# Nanobody mutations against HypA

The target is the hydrogenase maturation factor HypA from Halobacteria.

Target sequence: MHELSIASRLVDRALSAADEHDADDVEALAIDVGRAAHVNPDQLQFCLETAVDETIAADATIDIETVSPRARCDCGWDGEPDRLEETIAYAPDVRCPDCGKRAELVAGRECRLRSIEIPDANATEASS

Starting nanobody (numbered sequentially, not by an antibody scheme): QVQLAETGGGLVQPGGARTLSCAASESLSFFLAMGWYRQAPGKPRELVAEITSGGTTTYGDSLKGRFTISRDNAANTVNLQMNNLAPEDTALYYCNAIAEALIVLIKYWGQGTQVTVSS

Folding the sequences together gives this model.
Amino acid sequence: MHELSIASRLVDRALSAADEHDADDVEALAIDVGRAAHVNPDQLQFCLETAVDETIAADATIDIETVSPRARCDCGWDGEPDRLEETIAYAPDVRCPDCGKRAELVAGRECRLRSIEIPDANATEASS
Amino acid sequence: QVQLAETGGGLVQPGGARTLSCAASESLSFFLAMGWYRQAPGKPRELVAEITSGGTTTYGDSLKGRFTISRDNAANTVNLQMNNLAPEDTALYYCNAIAEALIVLIKYWGQGTQVTVSS
């Protein structure tokens, strides 16, 4: 997935969430980038700065945090899967180290908007 | 749109006590969590206390049990009781609230109320 397309999607999500809360300004975006997502965080930062231009998020601080892979097994195991390269590059599945069965990757391949910050309304209602 | 109004700041003597209050324009049940942060001049903003809608509380490490956060559903406020105040507690104290829309956390900040602990 191209970093510009990812950035456009994340900004669209931020604007939609802001609209649900009637915000006229977005001061910050916080983004999680999975270490297994094949996304360069520096490239994504640049694309996000471009994608917010001329939006209510144009002046927002953009904070990208990298996220380690996490998997969960029906047997109760929950942790970072072994062999990070194998879970993302070459193997279609993640295996539980406790029981050997297929585990679900629950984090580490996403590019996700975690939060936005919007300014408090002034002391009086600003809506028309 | 959500509004947060802080009250209770001011001058306090060392060893003194103070209660900060944050009134929200929405029912407290609208939020996943509310809390207090503080920022001294030249320092980063730091967590003071947070309380979730389920009542779970979290405190900043440096507070050593001197501060207590609570909800008052009848008054629609979140309160911070601060005891045994020291000059190091001098800061601008901000109310914070967290809601959710479209699987995204929405963070609101108040304007802040100044607490000054004078010698």
């Amino acid at each position: 997935m191209h970093e510009l397309s990812i950035a456009s999607r994340l900004v669209d999500r931020a604007l939609s969430a802001a609209d649900e809360h009637d915000a006229d300004d977005v001061e910050a975006l916080a983004i999680d980038v999975g270490r297994a997502a094949h996304v360069n965080p520096d490239q994504l930062q640049f694309c996000l700065e471009t994608a917010v231009d001329e939006t209510i998020a144009a002046d927002a601080t953009i904070d990208i945090e990298t996220v380690s892979p996490r998997a969960r097994c029906d047997c109760g195991w929950d942790g970072e899967p072994d062999r990070l390269e194998e879970t993302i590059a070459y193997a279609p599945d993640v295996r539980c180290p406790d029981c050997g069965k297929r585990a679900e990757l629950v984090a580490g391949r996403e590019c996700r908007l975690r939060s936005i910050e919007i300014p408090d309304a002034n002391a009086t209602e600003a809506s028309s | 749109q959500v509004q947060l109004a802080e009250t209770g700041g001011g001058l306090v003597q060392p060893g003194g006590a103070r209660t900060l209050s944050c009134a929200a324009s929405e029912s407290l049940s609208f939020f996943l969590a509310m809390g207090w942060y503080r920022q001294a001049p030249g320092k980063p903003r730091e967590l003071v206390a947070e309380i979730t809608s389920g009542g779970t509380t979290t405190y900043g490490d440096s507070l050593k049990g001197r501060f207590t956060i609570s909800r008052d559903n009848a008054a629609n406020t979140v309160n911070l009781q601060m005891n045994n105040l020291a000059p190091e507690d001098t800061a601008l104290y901000y109310c914070n609230a967290i809601a959710e829309a479209l699987i995204v956390l929405i963070k609101y900040w108040g304007q802040g109320t100044q607490v000054t602990v004078s010698s």

All structures and binding outcomes here are computed; none is measured.

## Variant 1

Q: What do L102M and L105N do in the binder's CDR3?

A: The modelled interaction gets much weaker, with no reliable pose. In the starting design, our first reference, Leu102 rests on target helix residues Ser16, Ala17 and Glu20, while Leu105 pairs its backbone with target Arg114 and Ile116. Asparagine favors strands poorly and may upset that pairing, though either mutation could be responsible.

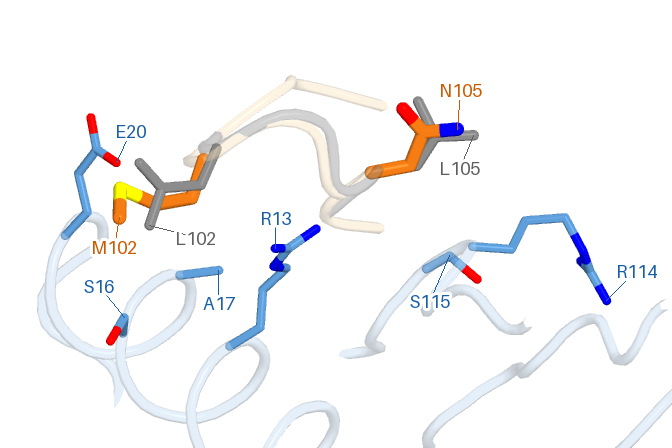
L102M and L105N near target Arg13, Glu20 and Ser115, with old side chains gray, new ones orange and the target blue. Dashes in these pictures mark polar contacts in a single prediction; the text counts only contacts that most of the models share.

## Variant 2

Q: How do I103V and I106F fare?

A: They are predicted to be very damaging, leaving no dependable pose. Binder Ile103 only grazes the target, but Ile106 sits against target His21, Ile116 and Ile118, where helix meets strand. An aromatic ring may fit poorly there.

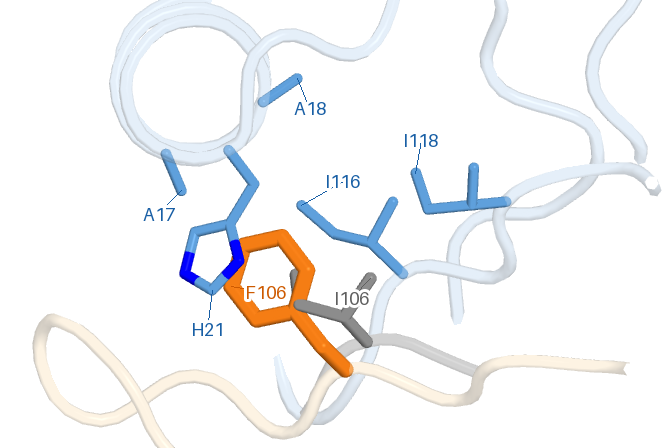
I106F beside target His21, Ile116 and Ile118.

## Variant 3

Q: What follows from L102N, L105V and Y108M?

A: The set is predicted to be tolerated, and the reference stays. Binder Asn102 loses the helix packing but keeps a backbone hydrogen bond to target Arg13, and Val105 preserves the strand pairing. Binder Met108 gives up target His21 but retains Ile118, while binder Gln111 gains target Ala123.

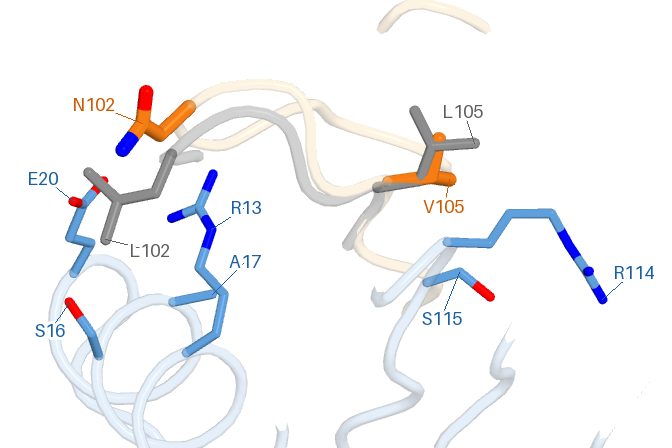
L105V and L102N near target Arg13, Glu20 and Ser115.

## Variant 4

Q: What happens with I103G alone?

A: The modelled interaction gets much stronger, making this the reference. Contacts do not explain it: binder Ile103 brushes target Arg13 and Leu113, and glycine only Leu113. Removing a side chain branched close to the backbone may let the loop settle more comfortably.

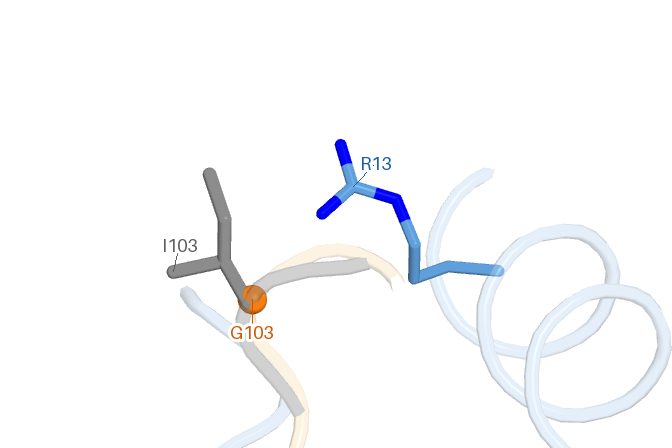
I103G near target Arg13.

## Variant 5

Q: What does V104Q do next door?

A: This variant is far less likely to bind, by the model, and finds no convincing pose. Binder Val104 nestles among target Arg13, Ala17, Leu113 and Ser115. Longer, polar glutamine probably suits that partly hydrophobic niche badly.

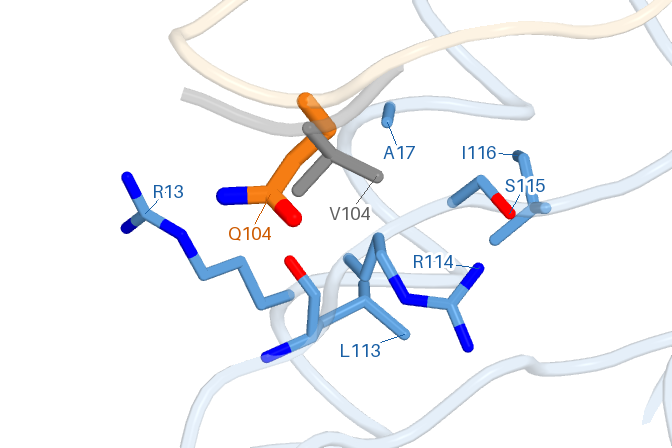
V104Q among target Arg13, Ala17, Leu113 and Ser115.

## Variant 6

Q: How does A99S, earlier in CDR3, compare?

A: It is predicted to be harmless, and is not kept. Binder Ala99 hardly reaches target His21, whereas serine hydrogen-bonds to it. The new bond may only repay the cost of taking both groups out of water.

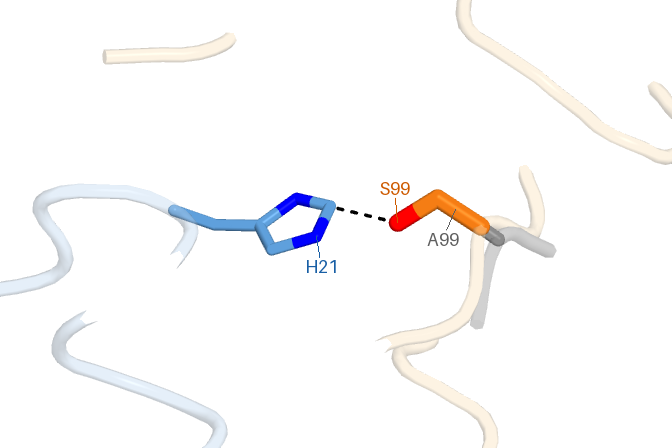
A99S beside target His21.

## Variant 7

Q: What is the effect of V104R?

A: The mutation is predicted to be very harmful, and no trustworthy pose emerges. Arginine replaces the binder's compact valine with a long, positive side chain near target Arg13. Repulsion may contribute, but neutral glutamine also fares badly, suggesting a need for something small and nonpolar.

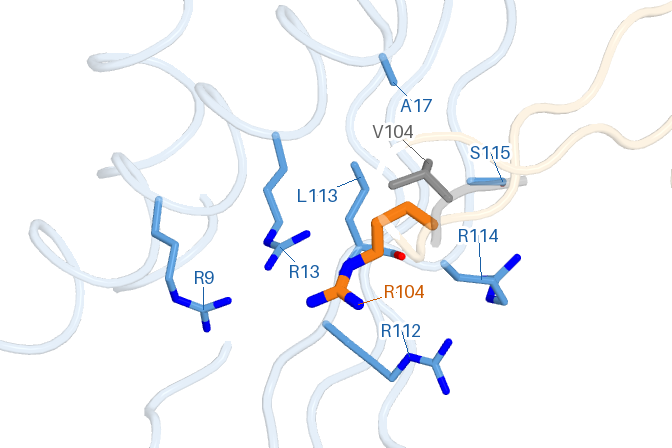
V104R near target Arg13, Leu113 and Arg114.

## Variant 8

Q: What comes of combining A101I, L102N and I106F?

A: The modelled interaction gets much weaker. Binder residue 101 shifts from target Ala17 to His21, and Asn102 trades helix packing for a hydrogen bond to target Glu20. Binder Phe106 keeps isoleucine's partners, so lost contacts there are not the explanation. Both Phe106 variants do poorly, hinting at crowding, but neither isolates it.

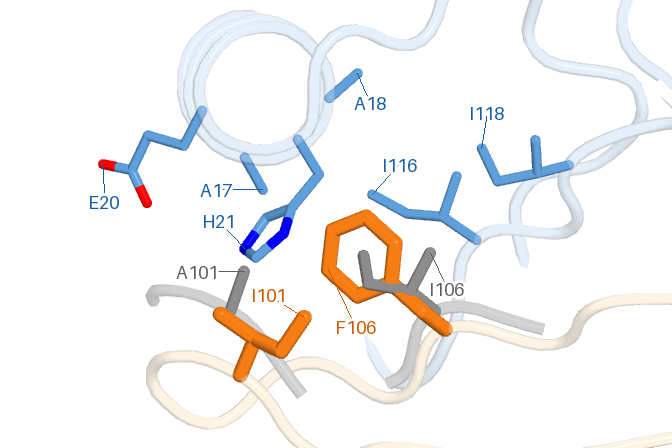
I106F and A101I near target Ala17, His21 and Ile116.

## Variant 9

Q: How does the binder respond to L105S with I106S?

A: It is much less likely to bind, by the model, and its pose becomes uncertain. Binder Leu105 pairs with the target strand, and Ile106 covers target Ala17, His21, Ile116 and Ile118. Two small, polar serines probably sacrifice both hydrophobic packing and strand stability.

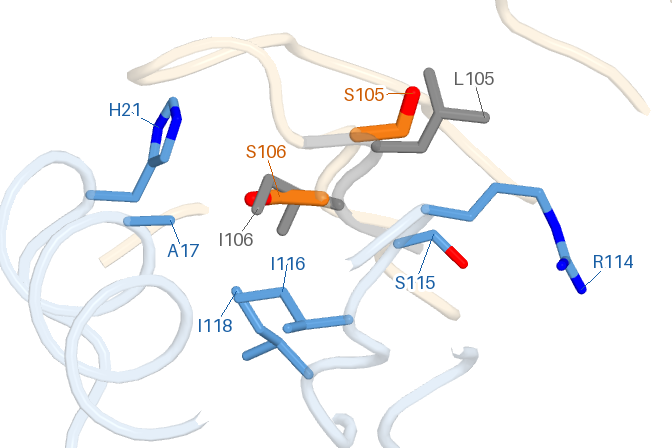
L105S and I106S near target His21, Ser115 and Ile116.

## Variant 10

Q: What about T52S, S53N and T57K in CDR2?

A: The modelled interaction is essentially unchanged, so the reference stands. None of these binder positions holds a steady target contact before or after, which probably explains the indifference.

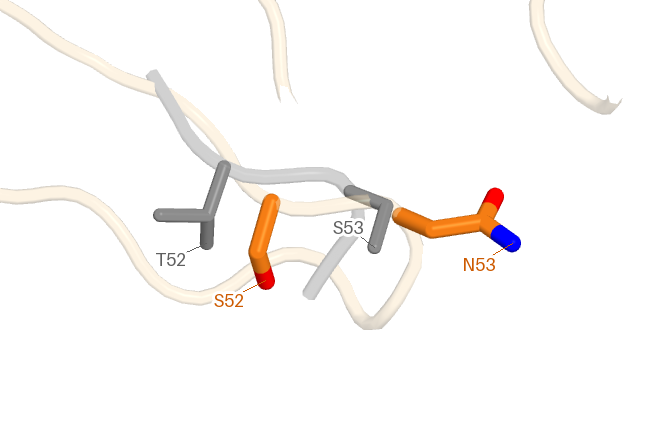
T52S and S53N, with no target residue close enough to draw.

## Variant 11

Q: What results from F30W in CDR1 plus Y108L?

A: Together they are predicted to be tolerated, and are not adopted. Binder Trp30 leans on target His21 as phenylalanine does. Binder Leu108 keeps target Ile118 but loses tyrosine's hydrogen bond and packing with His21, again suggesting those are dispensable.

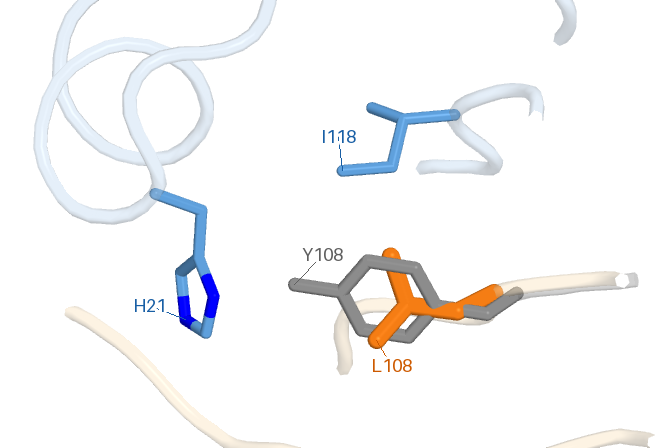
Y108L beside target His21 and Ile118.

## Variant 12

Q: How do F30G and I106V work together?

A: The pair is predicted to be advantageous and enters the reference. Binder Gly30 loses touch with target His21, while Val106 gives up target Ala17 but retains His21, Ile116 and Ile118. Less bulk around the histidine may allow a better fit, though neither mutation can be credited alone.

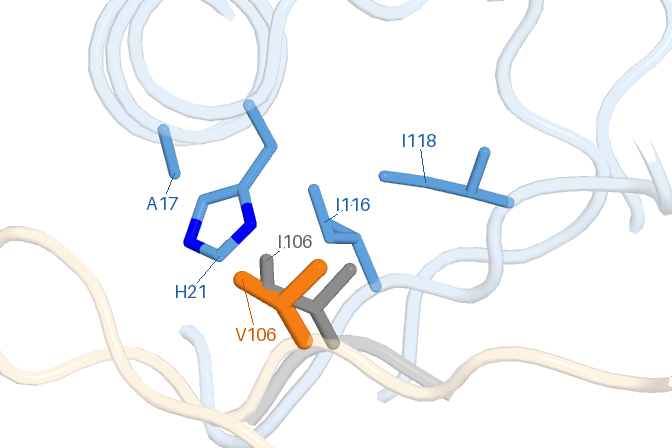
I106V among target Ala17, His21, Ile116 and Ile118.

## Variant 13

Q: What does T57L do in CDR2?

A: The binder is about as likely to bind, by the model, and Thr57 stays. Neither threonine nor leucine consistently touches the target, so the added hydrophobicity apparently has nothing to act on.

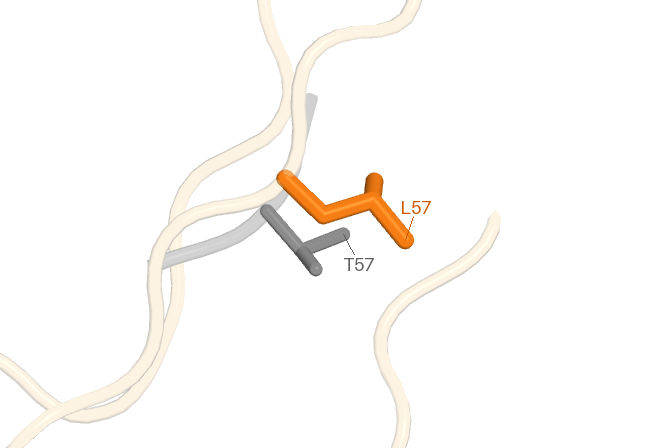
T57L, with no target residue within drawing range.

## Variant 14

Q: What happens when K107E reverses a CDR3 charge?

A: It is predicted to be severely damaging, with no reliable pose left. Binder Lys107 pairs its backbone with target Ile116 and Ile118 and lies against target Ser115 and Glu117. Glutamate probably turns attraction to Glu117 into repulsion, disrupting the pairing.

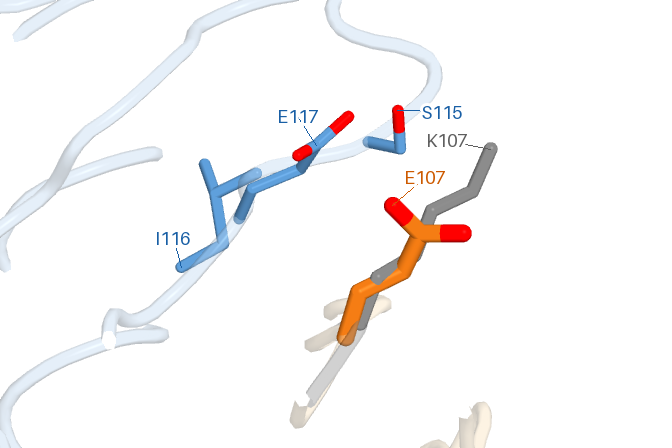
K107E, laid onto the earlier design's pose, beside target Ser115, Ile116 and Glu117.

## Variant 15

Q: How does removing a charge with E100T turn out?

A: The modelled interaction holds about level, and the reference is retained. Binder Glu100 just skims target His21, while Thr100 makes a backbone hydrogen bond with it. As with A99S, an extra bond to this histidine brings no evident gain.

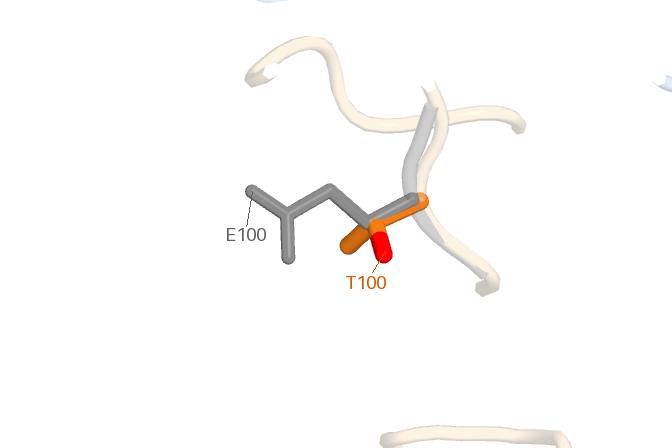
E100T, with no target residue near enough to show.

## Variant 16

Q: What do G103R, L105Y and Y108T do together?

A: They are predicted to be helpful, giving a new reference. Binder Arg103 only grazes target Leu113, and Tyr105 maintains the strand pairing. Binder Thr108 leaves target His21, keeps Ile118 and gains Asp120. Meanwhile binder Gln1 moves off target Ile118, touches Ala23 and Asp120, and forms a backbone hydrogen bond with His21. The smaller residue 108 may make room for this shift, but its contribution is not isolated.

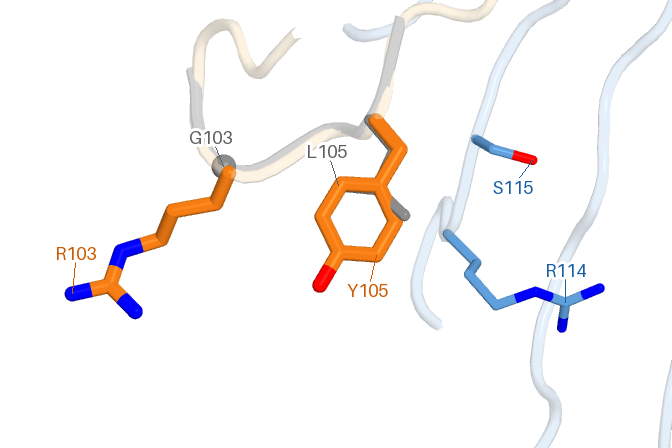
L105Y and G103R near target Arg114 and Ser115.

## Variant 17

Q: What does reverting with Y105L show?

A: The reversal is predicted to be harmless, and the reference keeps Tyr105. Both binder residues pack against target Ser115 and pair with target Arg114 and Ile116. The preceding gain therefore probably comes from G103R, Y108T or both.

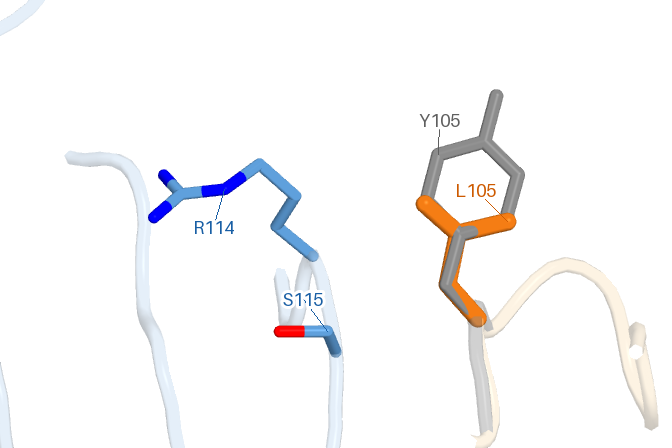
Y105L beside target Arg114 and Ser115.

## The final design

Variant 16 is the best overall, carrying F30G, I103R, L105Y, I106V and Y108T. It has a confidently modelled interface and is far more likely to bind than the start, by the model.

Final sequence: QVQLAETGGGLVQPGGARTLSCAASESLSGFLAMGWYRQAPGKPRELVAEITSGGTTTYGDSLKGRFTISRDNAANTVNLQMNNLAPEDTALYYCNAIAEALRVYVKTWGQGTQVTVSS

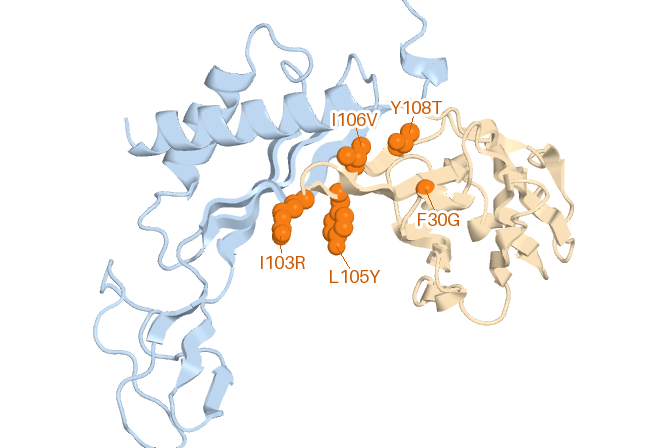
The final complex, with the target pale blue, the binder pale orange and side chains that differ from the start as orange spheres.

## What this target wants

The predictions favor a CDR3 that pairs as a strand with target Arg114, Ile116 and Ile118 through binder positions 105 and 107. Framework Trp109 extends the pairing to target Asp120, and the binder's first four residues add contacts, mostly around target Pro119 to Asn122.

The clearest side-chain preferences on the binder are compact, nonpolar valine at 104 and lysine at 107, opposite target Glu117. Position 106 suits valine or isoleucine against target His21, Ile116 and Ile118, and 105 accepts leucine, valine or tyrosine. Position 103 does better with glycine than isoleucine and also accommodates arginine. Positions 30 and 108 need no aromatic ring, while extra bonds to target His21 from 99 or 100 and the tested CDR2 mutations offer little.

The predictions argue against long polar residues at 104 and a negative charge at 107. With less certainty, since these appear only in combinations, they also disfavor isoleucine at 101, asparagine or serine at 105, and phenylalanine or serine at 106.